Interviewer: The target is methyltransferase type 11 from Bacteroidota: MKTVEIFKTDVRDEKNACKIIKFLLAKYNNVYKINFDLEDEDNILRVEANRTEIKIRDIIQTVVGLGYRCERIK

The starting nanobody, numbered sequentially: QVQLQESGGGLVQPGGSLRLSCAASGTIVSRHPMGWYRQAPGKERELVASILPDGIAFYAESVEGRFTISRDNVKNTLYLQMNSLKPEDTAMYYCRDLFTGSWGQGTQVTVSS

In silico complex, binder last:
């Protein structure tokens, strides 16, 4: 079963978005599909998992620990 | 109520070392992302270092290899070990609970010959 979580962020450029993606993939052993939509006014972080729980609190804590704002969108 | 109290700042010569401490109450330093920020005169506050609940740490490029963030979960205290200090490290240093957004009062670090 595939699940998707969407987060509003203040990540504004592709360089930083790339660094965050690389870090999250490494932290979670590449089990998620992760991308940013920086053309969206909310600078959307999208995380997709197949047959694995998305650790929403851990993702938020990681992104804020890198110095960004991060908020789950329903 | 989260309270964060920094200490350990002072005047030090270039190349010297200092260790900052942040005693926390109303929060558990091992359960939230915790960080050190600094603000030099005329500049915005910047994140210097942070540590996640799982122990992974991040550093600003300007301090990597010189500064080390750590914590003592028994004392509920966050630390910043600052080595090889430079004049550009002169700033007010703040402890922050990055999850709650709570700030400490700050401790001054001055690096001058």

Designer: All structures and outcomes here are computed predictions, untested by experiment.

Interviewer: The binder's H32 grazes target R57 and Q61, its D54 forms a salt bridge with target K27, and its L98 brushes target V64 and G65. Is binding gained or reduced with H32N+D54E+L98G?

Designer: Reduced, in the prediction, with no reliable placement on the target. Glutamate keeps the negative charge, but I can't separate the three effects.

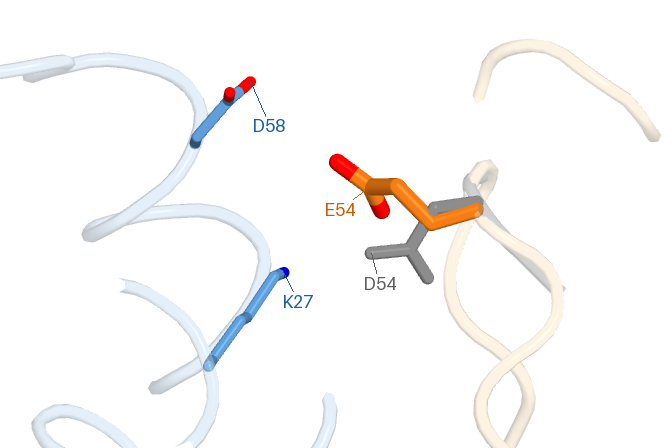
D54E overlaid on the earlier pose, with the old side chain gray, the new one orange, and target K27 and D58 blue. The close-ups each come from a single predicted structure, whose polar contacts are dashed; only those that persist from model to model count as bonds in the text.

Interviewer: Binder F58 rests against target F23 and L66, while L98 skims target V64. Will F58D+L98D bind worse?

Designer: Yes, predicted binding is far worse, with no dependable pose. A carboxylate probably suits that hydrophobic patch poorly, though L98D may contribute.

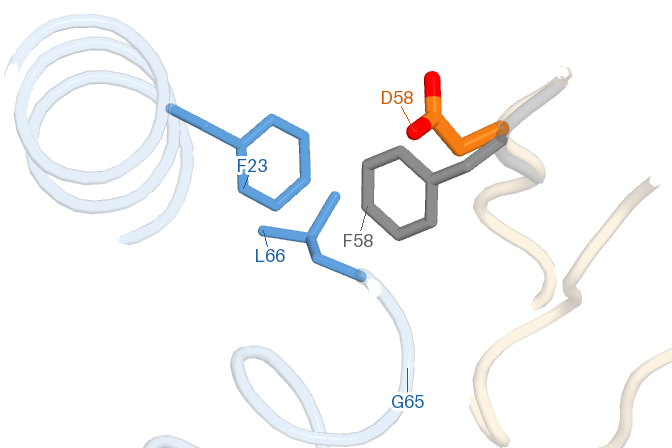
F58D overlaid on the earlier pose, beside target F23, G65 and L66.

Interviewer: Binder P33 contacts target Q61, while I56 and F58 meet target F23. Does P33N+I56V+F58L improve complementarity?

Designer: No, modelled binding worsens and the placement is uncertain. The smaller valine and leucine may cover F23 less well, and losing proline may loosen CDR1.

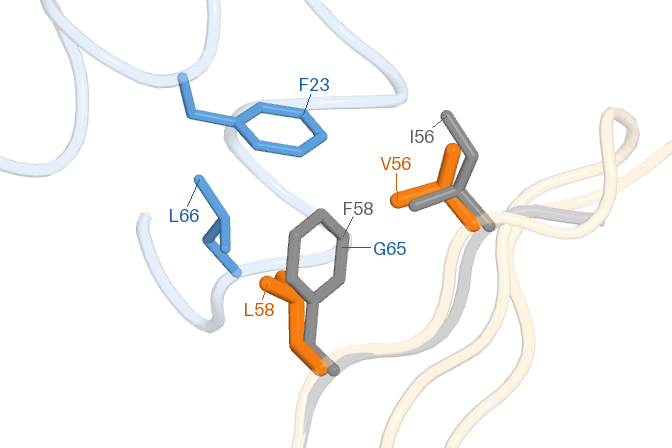
F58L+I56V overlaid on the earlier pose, beside target F23, G65 and L66.

Interviewer: L52I+F58Y changes the binder residues lying against target T62 and against F23 and L66, respectively. Is binding gained or reduced?

Designer: Greatly reduced, by prediction, with no trustworthy pose. Shifted branching and an added hydroxyl look conservative, but a snug surface might reject either.

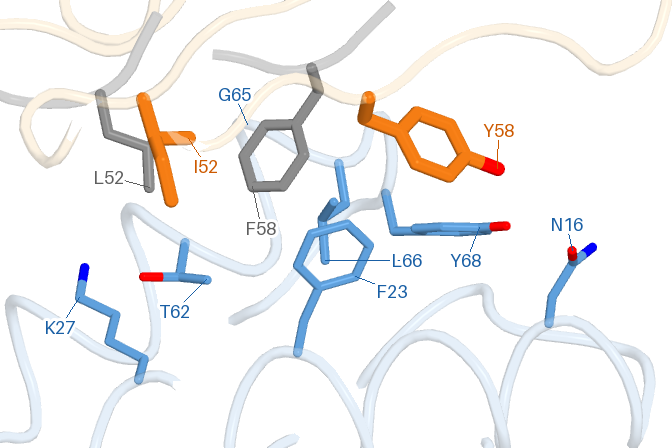
F58Y+L52I with target F23, T62, G65 and L66.

Interviewer: L52Y+D54Y replaces the binder's partners for target T62 and K27. Will it bind worse?

Designer: Yes, it is expected to bind far worse, and no convincing complex emerges. Tyrosine cannot keep the salt bridge, and the rings may crowd the interface.

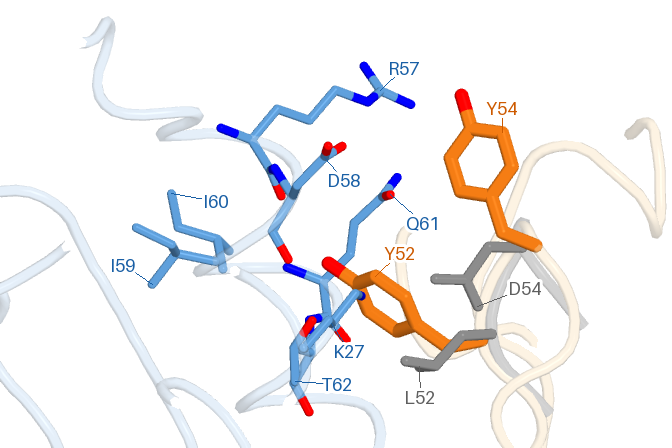
L52Y+D54Y overlaid on the earlier pose, near target K27, Q61 and T62.

Interviewer: Binder H32 grazes target R57 and Q61, D54 pairs with target K27, and F99 leans on Q61. Does H32N+D54E+F99M improve the fit?

Designer: Yes, predicted binding improves, making this the best design so far. N32 stays peripheral, E54 keeps the bridge, and M99 reaches target I60 as well as Q61. Binder P33 and L98 now settle against target V64, and binder P53 against Q61. Flexible methionine may follow the helix better than a rigid ring, although the first trial also differed at binder position 98, so M99 isn't isolated.

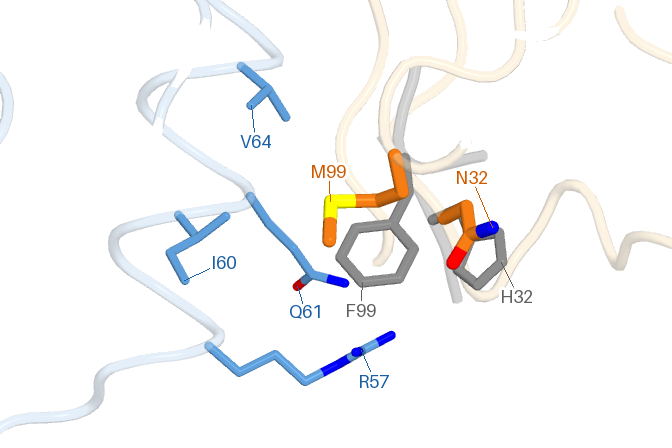
F99M+H32N with target R57, I60, Q61 and V64.

Interviewer: In that design, P33 contacts target Q61 and V64, and I56 only just reaches target F23. Is binding gained or reduced with P33V+I56L?

Designer: Gained, in the prediction, so both carry forward. V33 keeps proline's contacts and L56 sits against F23. That hydrophobic contact may outweigh two losses: binder R31's backbone hydrogen bond to Q61, and M99's contact with target I60.

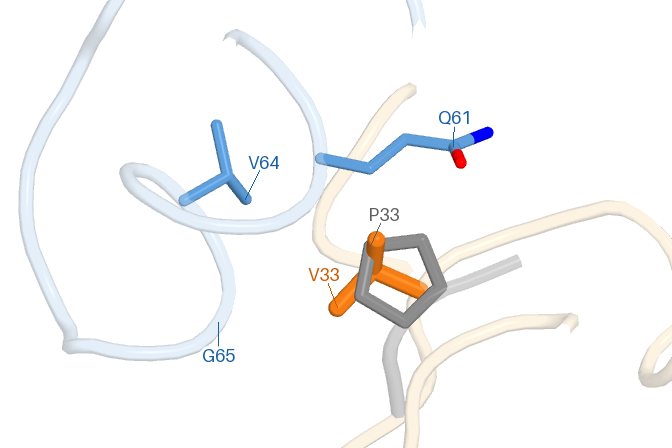
P33V with target Q61, V64 and G65.

Interviewer: Binder L52 touches target Q61 and T62, and E54 pairs with target K27. Will L52I+E54R bind worse?

Designer: Yes, computed binding is worse. I52 loses T62, and R54 bridges to target D58 but puts positive charge near K27. The binder also loses R31's backbone hydrogen bond to target R57 and M99's contact with Q61. Repulsion and poorer packing plausibly outweigh the new bridge.

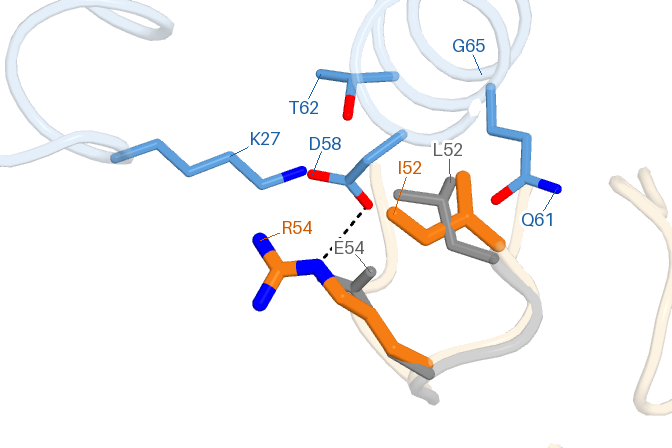
L52I+E54R with target K27, D58, Q61 and T62.

Interviewer: Binder S50 hydrogen-bonds to the backbone of target G65, and L56 covers target F23. Does S50V+L56I improve complementarity?

Designer: No, predicted binding worsens sharply, without a credible pose. Earlier designs tolerate I56, so I suspect valine, which is bulkier than serine and lacks its hydroxyl.

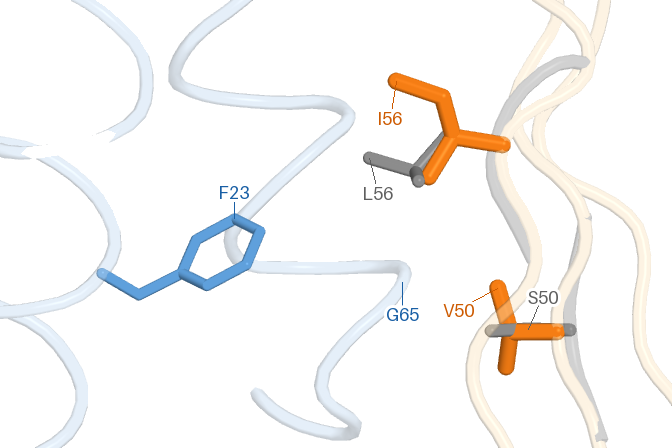
S50V+L56I overlaid on the earlier pose, beside target F23 and G65.

Interviewer: Binder V33 and L98 both contact target V64, with V33 also on target Q61. Does V33Y+L98E strengthen or weaken binding?

Designer: It greatly weakens modelled binding and leaves the placement unresolved. Tyrosine may be too large for valine's space, though the added charge confounds that reading.

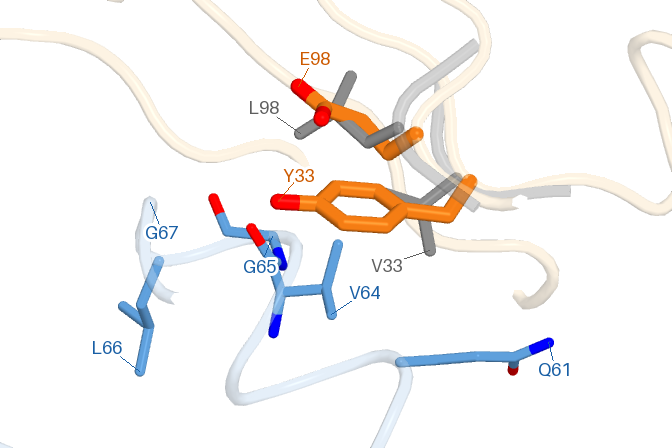
V33Y+L98E overlaid on the earlier pose, near target Q61, V64 and G65.

Interviewer: L56H+L98E replaces the binder leucines on target F23 and V64. Will it bind worse?

Designer: No, predicted binding is about equal, and neither substitution is kept. H56 and E98 preserve those contacts, while binder R31 and V33 gain backbone hydrogen bonds to target Q61 without evident benefit. Tolerance of E98 here points toward V33Y as the previous trial's problem.

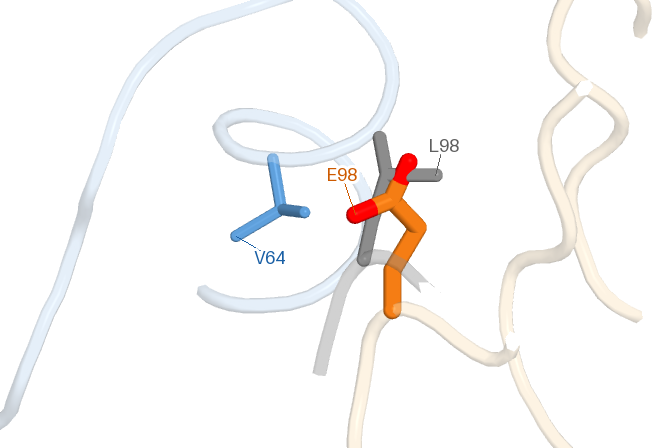
L98E with target V64.

Interviewer: Binder R31 makes a backbone hydrogen bond to target R57, and L98 rests on target V64. Does R31N+L98T improve the fit?

Designer: No, computed binding worsens. N31 and T98 retain both interactions, so the contacts don't explain it.

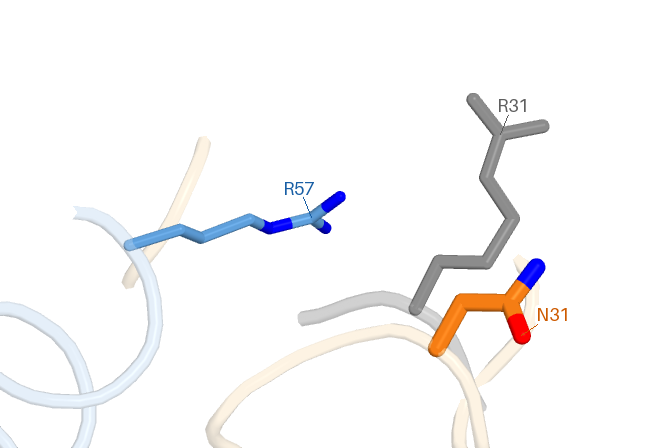
R31N with target R57.

Interviewer: Binder L52 lies across target Q61 and T62, and L98 against target V64. Is binding gained or reduced with L52N+L98F?

Designer: Much reduced, by prediction, with no reliable arrangement. Polar asparagine may not replace leucine's packing, or phenylalanine may crowd V64.

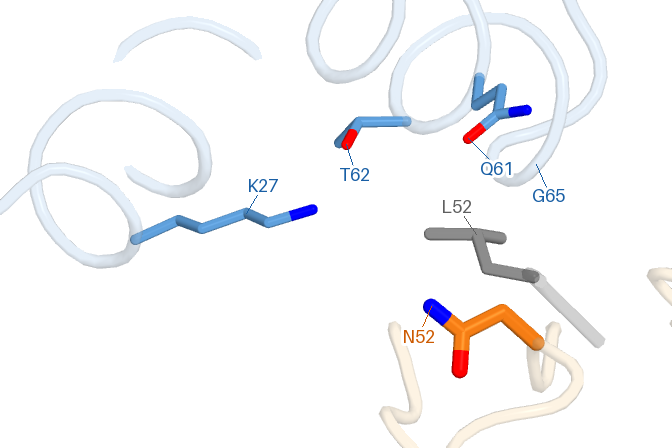
L52N with target K27, Q61, T62 and G65.

Interviewer: The target's Q61 and V64 meet binder V33, its Q61 and T62 meet L52, and its F23, G65 and L66 meet F58. Will V33L+L52F+F58N bind worse?

Designer: Yes, far worse in the prediction, and the pose is uncertain. Enlarging two side chains while removing the ring at binder position 58 probably spoils the shape match.

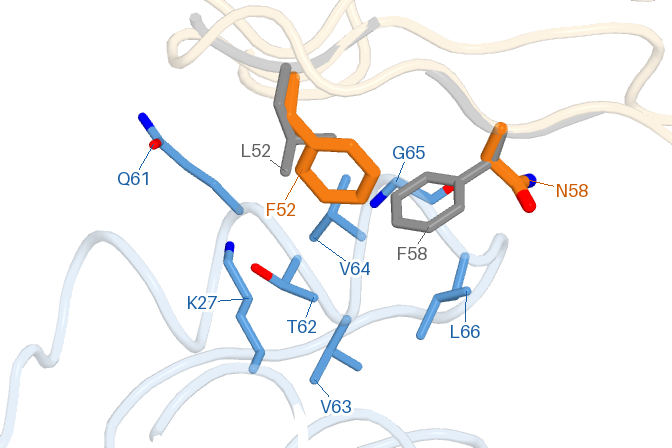
L52F+F58N overlaid on the earlier pose, near target Q61, T62, G65 and L66.

Interviewer: Binder R31 has its backbone bond to target R57, and L98 its contact with target V64. Does R31E+L98G improve complementarity?

Designer: Yes, predicted binding improves, giving a new best design so far. E31 makes backbone hydrogen bonds to target R57 and Q61, while G98 hardly reaches V64. Binder V33 gains a backbone bond to Q61, and M99 regains target I60. Reversing the charge near R57 may help, and glycine may let CDR3 adjust. L98G also appears in the unfavorable first trial, so it is no guarantee of a gain.

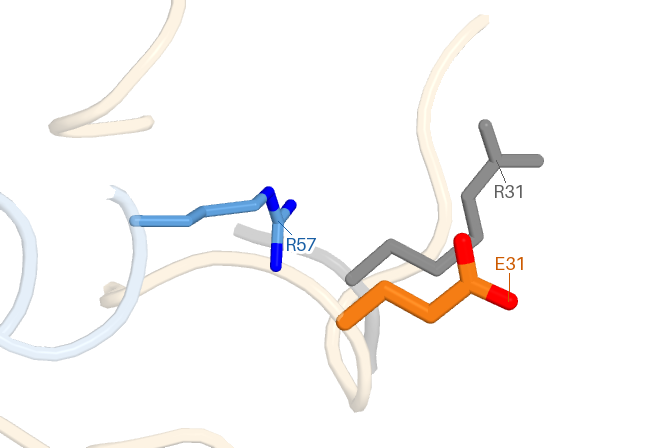
R31E with target R57.

Interviewer: Binder V33 engages target Q61 and V64, E54 pairs with target K27, and M99 spans target R57, I60 and Q61. Is binding gained or reduced with V33L+E54N+M99N?

Designer: Predicted binding is greatly reduced, and the nanobody sits differently. L33 moves to target G65 and L66, N54 lies against target F23, and N99 finds no consistent partner. Losing the salt bridge and methionine's packing, with extra bulk at binder position 33, probably destabilizes the earlier arrangement.

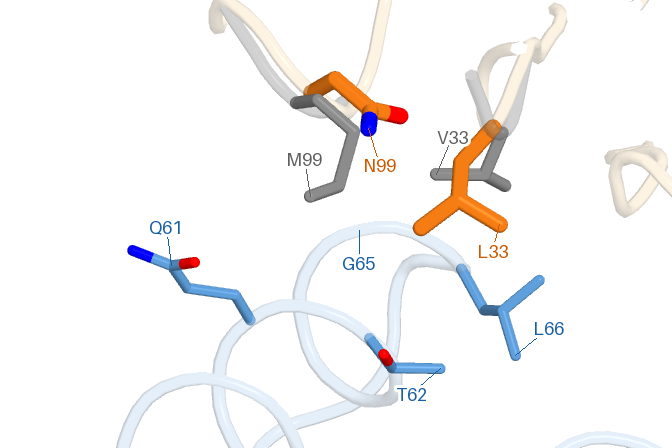
V33L+M99N with the old binder overlaid on the variant's pose, near target Q61, T62, G65 and L66.

Interviewer: Which design is best overall?

Designer: The one carrying R31E+H32N+P33V+D54E+I56L+L98G+F99M, predicted to bind far better than the start, with a confidently modelled interface: QVQLQESGGGLVQPGGSLRLSCAASGTIVSENVMGWYRQAPGKERELVASILPEGLAFYAESVEGRFTISRDNVKNTLYLQMNSLKPEDTAMYYCRDGMTGSWGQGTQVTVSS

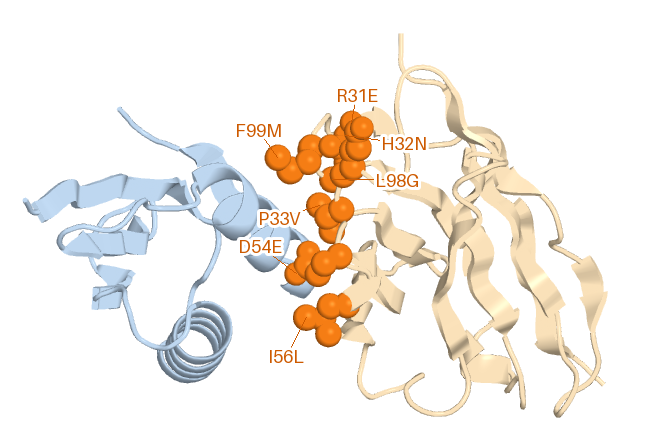
The final complex, with the target pale blue, the binder pale orange and the substituted side chains as orange spheres.

Interviewer: What does this target want from a binder?

Designer: The predictions favor closely fitted hydrophobic side chains along the target helix from R57 to L66. Binder V33 covers Q61 and V64, binder L52 covers Q61 and T62, and binder M99 covers R57, I60 and Q61. Binder L56 and F58 meet target F23, with F58 also on G65 and L66.

Around these, they favor an acid at binder position 54 for target K27, a small hydroxyl at 50 for G65's backbone, and hydrogen bonds from binder E31 and N32 to target R57. Binder position 98 appears more permissive.

They disfavor positive charge facing K27, larger residues at binder position 33, and replacing S50, L52 or F58. Every trial combines substitutions, so these individual preferences remain inferences.